The target is a HicB family antitoxin from a type II toxin-antitoxin system of an unclassified Moraxella.

Target sequence: MTNTMTINDHEAIITFDSEIGLFYGEFIGLNGSAGFYGDSTDDLYEQGALSLHRFLEVCSEQGINPYQS

The site centres on a helix running through E46, Q47, L50, R54, E57, V58, E61 and Q62, which mixes charged, polar and hydrophobic side chains. Nearby loops contribute N31, S33 and I64.

The binder is an antibody Fv, numbered sequentially along each chain, and it starts as: VH: EVQLQQFGAELVKPGASVKISCKASGYTLTDGYIDWVKQSHGKSLEWIGDIDTGDGLIVYNQKFKGKATLTVDKSSSTAYMELRSLTSEDTAIYYCARSRSVWIDHWGQGTSVTVSS VL: DIVMTQSPSSLSVSAGEKVTMSCKSSQSLDVFKDGIYGLAWYQQKPGQPPKLLISGASKRESGVPDRFTGSGSGTDFTLTISSVQAEDLAVYYCQNYAGLHYTFGAGTKLELK

Folding the sequences together gives this model.
Amino acid sequence: MTNTMTINDHEAIITFDSEIGLFYGEFIGLNGSAGFYGDSTDDLYEQGALSLHRFLEVCSEQGINPYQS
Amino acid sequence: EVQLQQFGAELVKPGASVKISCKASGYTLTDGYIDWVKQSHGKSLEWIGDIDTGDGLIVYNQKFKGKATLTVDKSSSTAYMELRSLTSEDTAIYYCARSRSVWIDHWGQGTSVTVSS
Amino acid sequence: DIVMTQSPSSLSVSAGEKVTMSCKSSQSLDVFKDGIYGLAWYQQKPGQPPKLLISGASKRESGVPDRFTGSGSGTDFTLTISSVQAEDLAVYYCQNYAGLHYTFGAGTKLELK
């Protein structure tokens, strides 16, 4: 399904990847890419939260503003 | 000094399960992830998944969902991977490794699993 | 999954020579718009586990000699060894990171003549 989700106050675009049979999410508005896969809404929320958390951790470690270049 | 201790070799029969341990020392276990990586004989590396050792959340490579189960025992600083329904295709060296956010920065010595016919 | 293609599969060079090896991803590894990429390089010597050399496509890890240089962007990445030493005999793997999914290349084997 082509949809959007809000995860920890961040918006992600959700599409279905028919080749692997999973939904794919990609956060928008970030200074980079943070994607995730899930097989349900609950799974997407969990995986999206993990992906966002790791993206922000890398930004912190590297001294990068996660929202602008 | 960060160390990830893995033991030995495992010889197992097809259809059985095996549980591989990875004892961490030299750092605070709850600060990061334990990753598991498969290396078949003379082949490339395949990432199996990782476990956030602080909150227990797991990301699996979809290929290994249902094959591998990752757990951690914080009291013993030991991570585990159980492989079920073993076949000859599971014969490999299995590494545990540490990652802090994204990059795998320390590796165990590997456990050799051989599935006999 | 992102496919990581490494070339060449093997190299045979003399000590002191410059070596360049390639890693190409099927999708962009632009994790960050400011040139930090979801790519790492690992060295695996015979009988040993892999060892992290380069993170973020170009960041040399602590203790890694400065003869190792990572470069590239987007889908095309390079590991260069400016003056090969005997201890550099190994297989070199690239690894992607793109949204919690990791894959490794098939490796480039470095041999010394």

The starting design has no reliable placement on the target. Every structure here is a prediction, and every statement about binding is inferred from those predictions, with nothing measured.

## Candidate 1

What happens with heavy-chain V102H and light-chain L100F?

Predicted binding is reduced, and the starting sequence remains the working design. Both replacements exchange a branched aliphatic side chain for a ring, in CDR-H3 and CDR-L3 respectively. Neither design is placed reliably enough for contacts to explain the result.

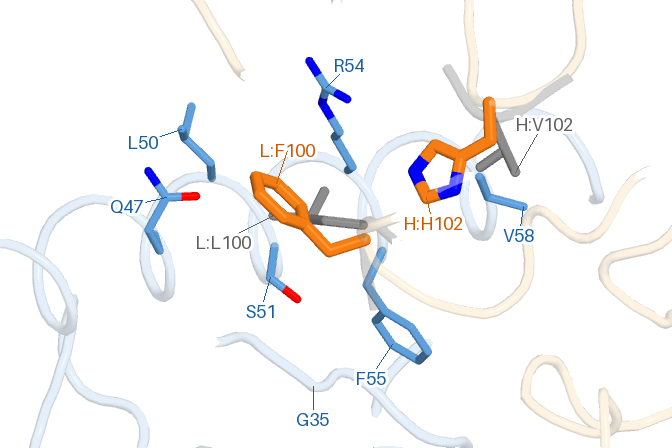
Light-chain L100F and heavy-chain V102H, with old side chains gray, new ones orange, and target residues including L50, R54 and V58 blue. Only one of the repeated predictions is pictured each time, with dashes for its possible hydrogen bonds; the text goes by what most predictions agree on, which may be fewer bonds.

## Candidate 2

How does heavy-chain W103Y fare?

The candidate is predicted to bind more weakly and is set aside. Tyrosine keeps this CDR-H3 position aromatic with a smaller ring, but its partners remain uncertain.

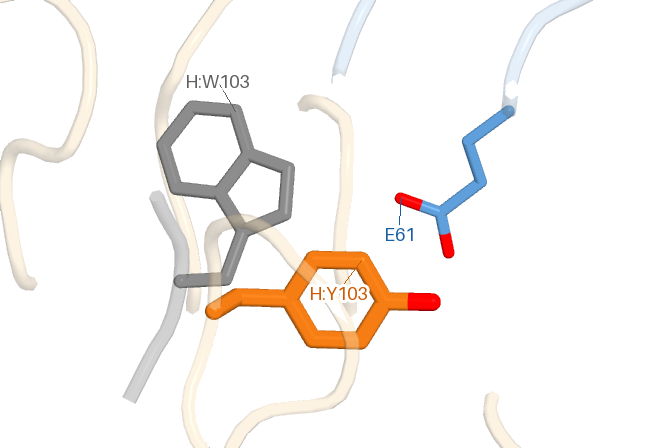
Heavy-chain W103Y with target E61.

## Candidate 3

What comes of heavy-chain D50Q and R100H with light-chain L100T?

Predicted affinity is lower, so none is kept. CDR-H2 loses a negative charge, CDR-H3 a dependable positive charge and CDR-L3 some hydrophobic bulk. Their effects cannot be separated.

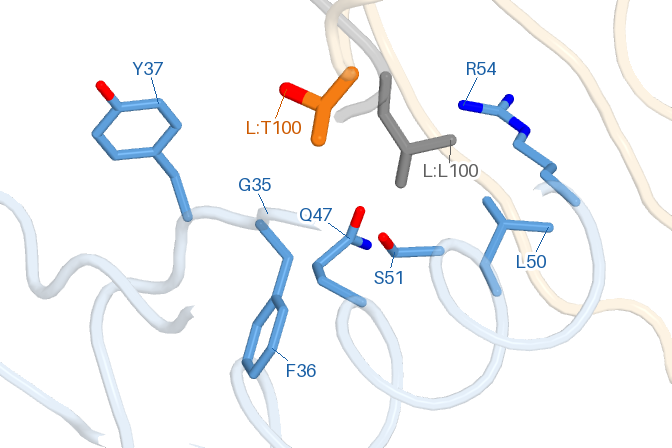
Light-chain L100T with target Q47, L50, S51 and R54.

## Candidate 4

What does heavy-chain L57I do?

Predicted binding is essentially unchanged, and leucine stays. Isoleucine offers CDR-H2 the same size and similar hydrophobicity, which may be why little changes, although the binding geometry is still unresolved.

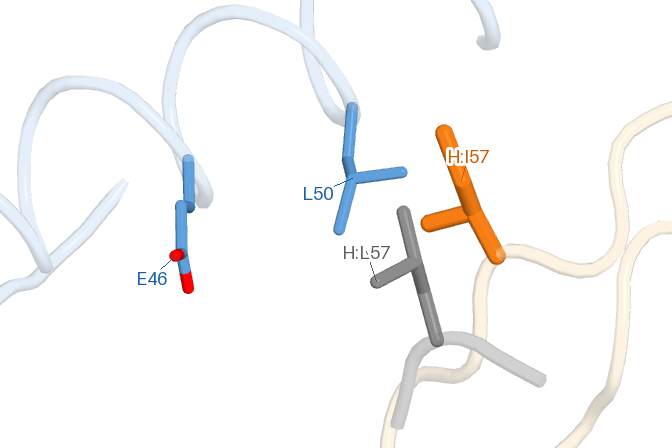
Heavy-chain L57I with target E46 and L50.

## Candidate 5

How about heavy-chain L57F with light-chain D30I and I36P?

This combination reduces predicted binding and is dropped. It adds a ring to CDR-H2, while CDR-L1 loses a charge and gains a backbone-restricting proline. No dependable contacts show which matters.

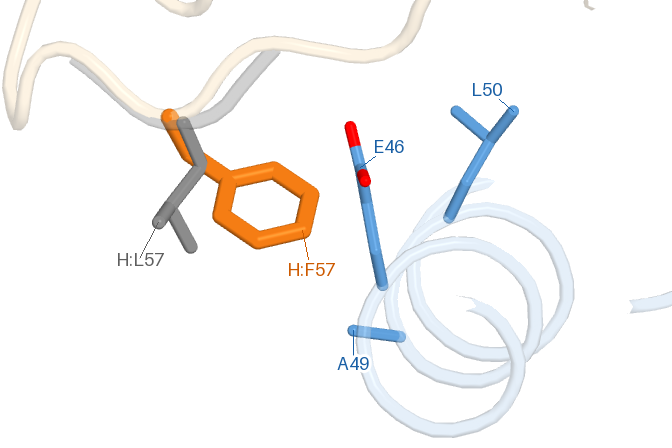
Heavy-chain L57F with target E46, A49 and L50, the old binder laid onto the new pose.

## Candidate 6

What is the effect of heavy-chain Y33V?

Predicted affinity is lower, so tyrosine stays. Valine lacks both the ring and the hydroxyl, suggesting that one or both are useful in CDR-H1, though neither design settles into a trustworthy position.

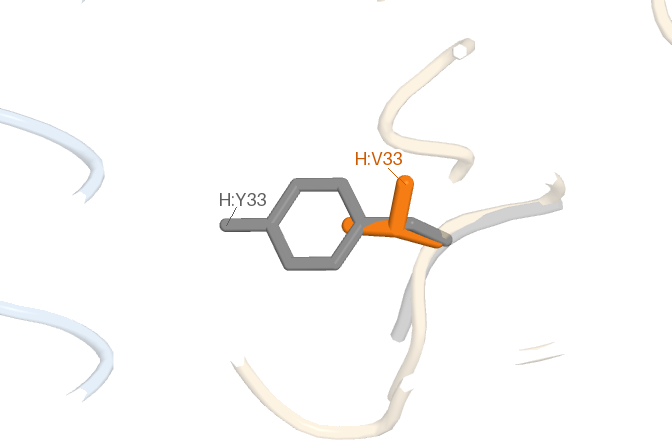
Heavy-chain Y33V, the old binder laid onto the new pose, with no target residue close enough to draw.

## Candidate 7

What follows from heavy-chain Y33E and S101D plus light-chain F32Y?

The antibody is predicted to bind more weakly, and all three are discarded. The heavy chain gains two acids and CDR-L1 a hydroxyl. Repulsion from the site's glutamates is conceivable, but no reliable contacts support that inference.

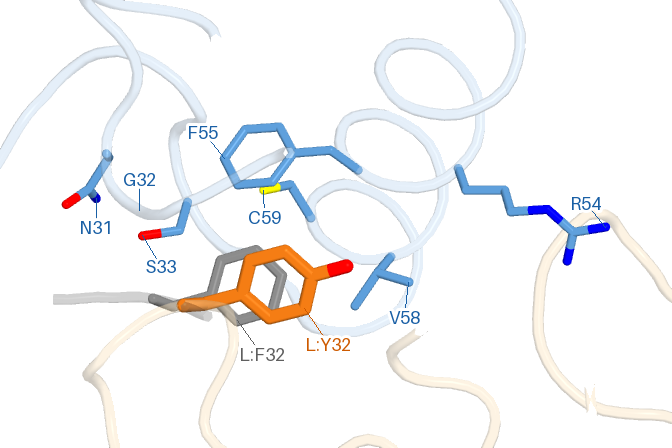
Light-chain F32Y with target residues including S33, F55 and V58.

## Candidate 8

How do light-chain D30N and Y102Q fare together?

Predicted affinity stays about the same, and neither is adopted. Neutral amides replace an acid in CDR-L1 and an aromatic residue in CDR-L3, leaving the antibody's placement in doubt.

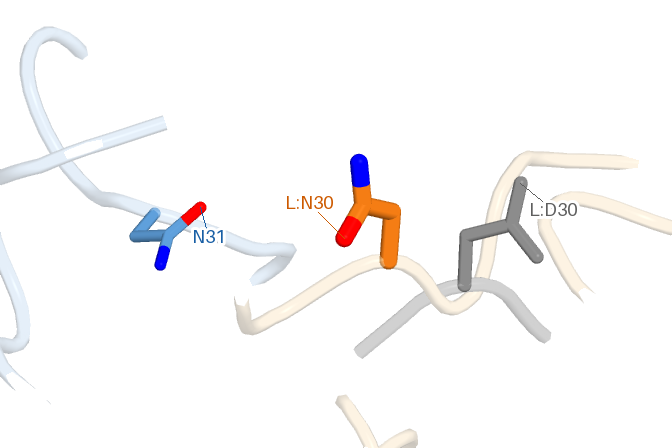
Light-chain D30N with target N31.

## Candidate 9

What happens with heavy-chain S101A and light-chain G99S?

Predicted binding is reduced, so the working design stands. CDR-H3 loses a hydroxyl and CDR-L3 a flexible glycine. Without a settled interface, the cause is unclear.

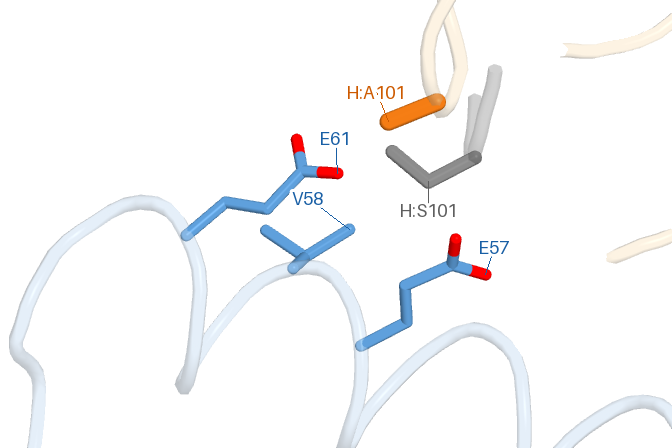
Heavy-chain S101A with target E57, V58 and E61.

## Candidate 10

What do heavy-chain S101L and light-chain G99D do at those same positions?

They lower predicted affinity and are left behind. Both add bulk, one hydrophobic and one charged. This pair and the previous one each remove the light-chain glycine, but neither isolates its role.

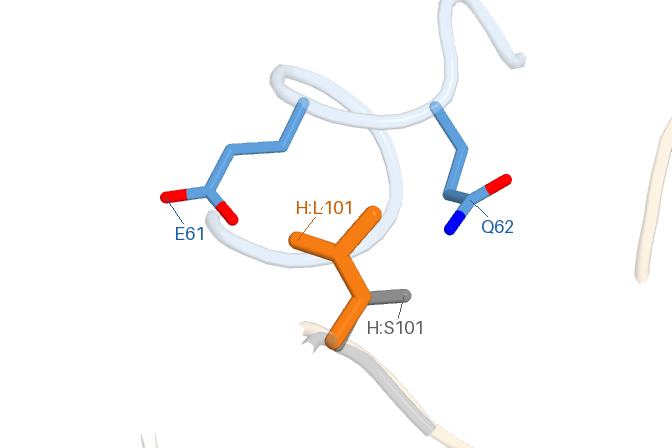
Heavy-chain S101L with target E61 and Q62, the old binder laid onto the new pose.

## Candidate 11

What comes of light-chain D30N and K33Y?

Predicted binding is greatly improved, and this becomes the working design. The antibody now has a credible placement, with CDR-L1 against a target loop. Light-chain Y33 rests on target N31, and their backbones share a hydrogen bond. Light-chain N30 only grazes target S33.

Exchanging a flexible, charged lysine for a broad ring may help the loops fit together. D30N brings no gain in candidate 8, which hints at K33Y, but Y102Q accompanies it there, so the credit stays with the pair.

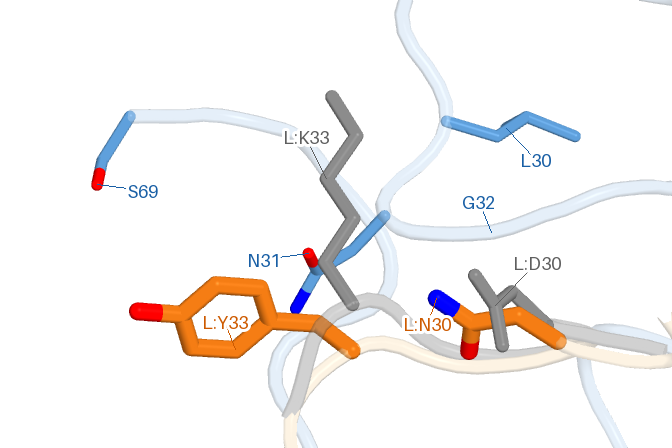
Light-chain K33Y and D30N with target L30, N31, G32 and S69.

## Candidate 12

How does heavy-chain L57Y fare?

It is predicted to bind far more weakly than the working design and is dropped. Leucine lies against target E46, while tyrosine reaches both E46 and L50. Elsewhere, heavy-chain Y33 loses its packing against target L50, and backbone hydrogen bonds disappear between heavy-chain I58 and target Q47 and between heavy-chain S101 and target R54.

The larger ring may shift the heavy chain on the helix, gaining a local contact at the expense of all three heavy-chain loops.

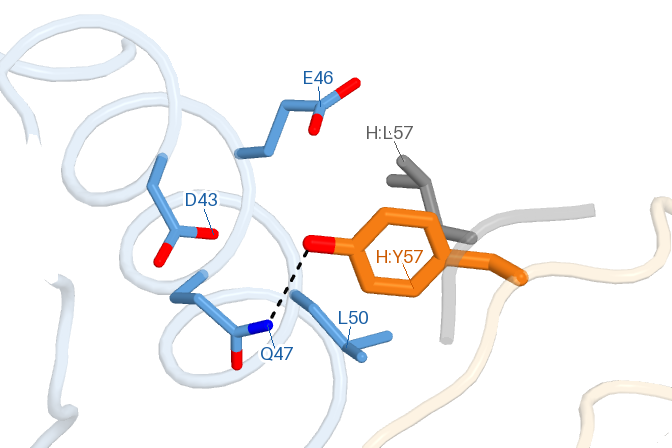
Heavy-chain L57Y with target D43, E46, Q47 and L50.

## Candidate 13

What if heavy-chain L57Y comes with heavy-chain S101A and light-chain V31I?

Predicted affinity is much lower, and nothing is carried forward. In the working design, heavy-chain L57 meets target E46, and light-chain V31 brushes target N31, G32 and S33. Heavy-chain S101 sits against target E57, hydrogen bonds to E61 and has a backbone hydrogen bond to R54.

After the replacements, the antibody can no longer be placed reliably. L57Y is a plausible cause given its effect alone, though the others may contribute.

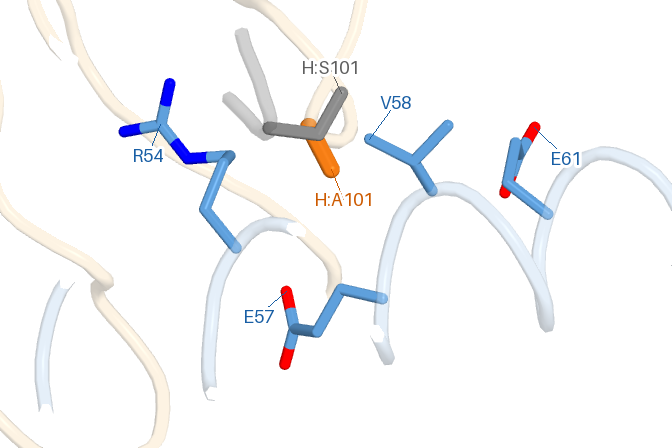
Heavy-chain S101A with target R54, E57, V58 and E61.

## Candidate 14

What follows from heavy-chain I58T and S101A with light-chain F32L?

The candidate is predicted to bind more tightly, and all three enter the working design. Light-chain F32 lies against target F55 and V58, whereas its leucine successor makes a backbone-to-backbone hydrogen bond with target S33. Heavy-chain T58 loses the backbone bond to target Q47 and only skims Q47 and L50. Heavy-chain A101 gives up serine's bonds and packing for faint contact with target V58, E61 and Q62.

The neighbours rearrange too. Heavy-chain Y33 gains a hydrogen bond to target E57, light-chain Y33 settles against target Q62, and light-chain D34 pairs backbones with target N31. Packing is lost between heavy-chain Y33 and target L50, heavy-chain L57 and target E46, and light-chain I36 and target Q62. Closer backbone pairing along CDR-L1 may outweigh the losses, but no single replacement can be credited.

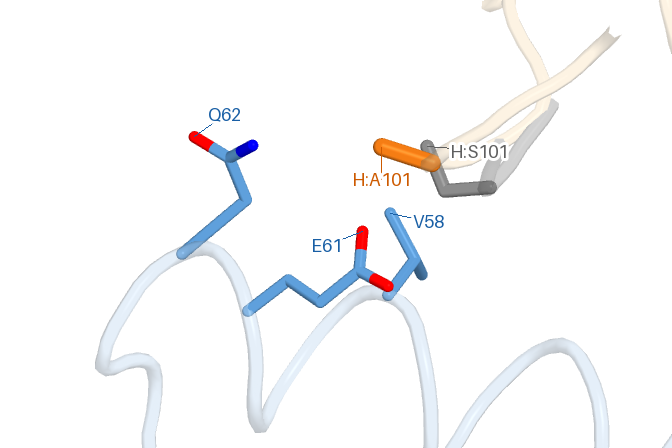
Heavy-chain S101A with target V58, E61 and Q62, the old binder laid onto the new pose.

## Candidate 15

What is the effect of heavy-chain R100K?

Predicted affinity is higher, and lysine joins the working design. Arginine hardly reaches target E61, while lysine lies against it. Heavy-chain T58 also gains a backbone hydrogen bond to target Q47. The slimmer side chain may fit better while keeping a positive charge near the glutamate, although the modelled contact is packing rather than a salt bridge.

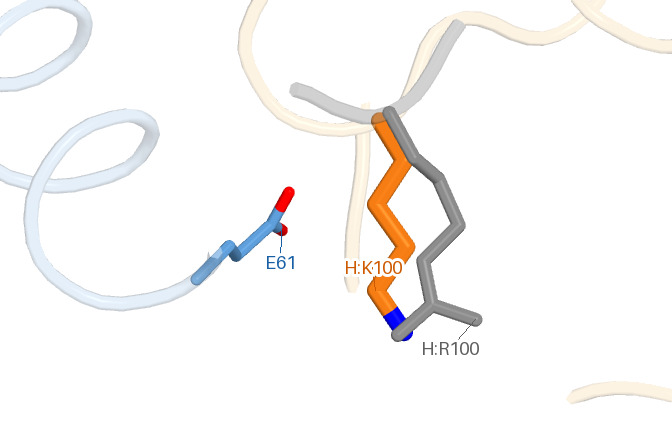
Heavy-chain R100K with target E61.

## Candidate 16

What does heavy-chain V59Q do?

Predicted binding is sharply reduced, so valine stays. This CDR-H2 valine makes only glancing contact with target Q47 and L50, yet with glutamine the whole placement becomes uncertain. Those contacts do not explain so large a loss. Perhaps a compact hydrophobic residue supports the loop's shape.

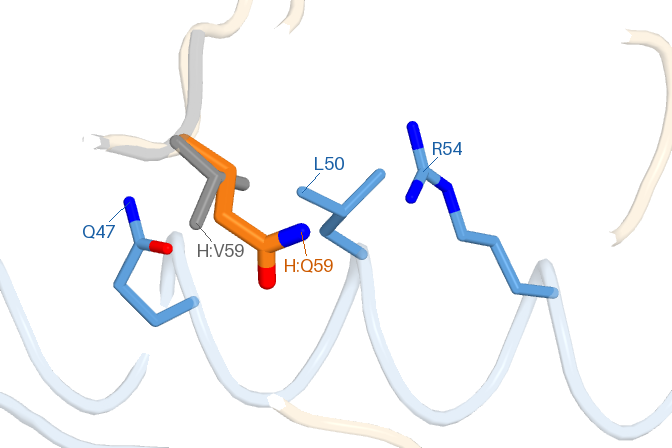
Heavy-chain V59Q with target Q47, L50 and R54.

## The resulting design

Which design comes out best?

Candidate 15 does, with predicted binding greatly improved over the start and an interface modelled with moderate confidence. It carries heavy-chain I58T, R100K and S101A and light-chain D30N, F32L and K33Y.

Final sequence: VH: EVQLQQFGAELVKPGASVKISCKASGYTLTDGYIDWVKQSHGKSLEWIGDIDTGDGLTVYNQKFKGKATLTVDKSSSTAYMELRSLTSEDTAIYYCARSKAVWIDHWGQGTSVTVSS VL: DIVMTQSPSSLSVSAGEKVTMSCKSSQSLNVLYDGIYGLAWYQQKPGQPPKLLISGASKRESGVPDRFTGSGSGTDFTLTISSVQAEDLAVYYCQNYAGLHYTFGAGTKLELK

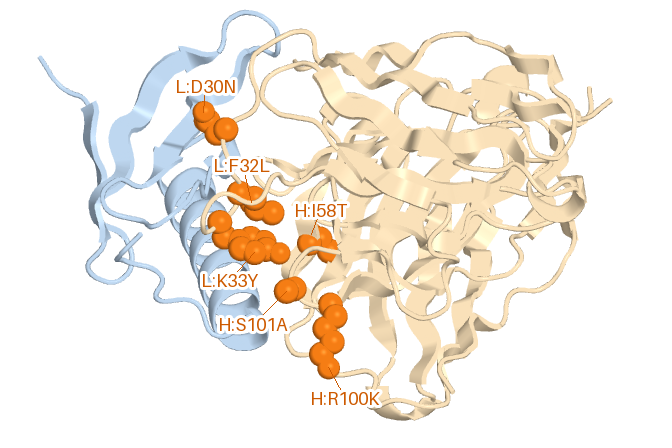
The whole final complex, with the target pale blue, the binder pale orange and side chains that differ from the start as orange spheres.

What does this target want from a binder?

The predictions favor a CDR-L1 that pairs backbones with the target loop, through light-chain V31 and L32 at target S33 and light-chain D34 at target N31. Alongside, the aromatic light-chain Y33 covers target V58, Q62 and I64.

On the helix, they favor surrounding target R54. It receives a salt bridge from the acidic heavy-chain D50, hydrogen bonds from the hydroxyl-bearing heavy-chain S99 and light-chain Y102, and a backbone hydrogen bond from the small heavy-chain A101. Heavy-chain Y33 lies against it while bonding to target E57, and the hydrophobic light-chain L100 spans target Q47, L50, S51 and R54. Most of these roles are read from the model without being tested singly.

Toward the helix ends, the predictions favor lysine at heavy-chain 100 beside target E61, an aliphatic residue at heavy-chain 57 beside target E46, and a backbone bond from heavy-chain 58 to target Q47. They argue against tyrosine at heavy-chain 57, glutamine at heavy-chain 59 and removing the aromatic side chain at heavy-chain 33.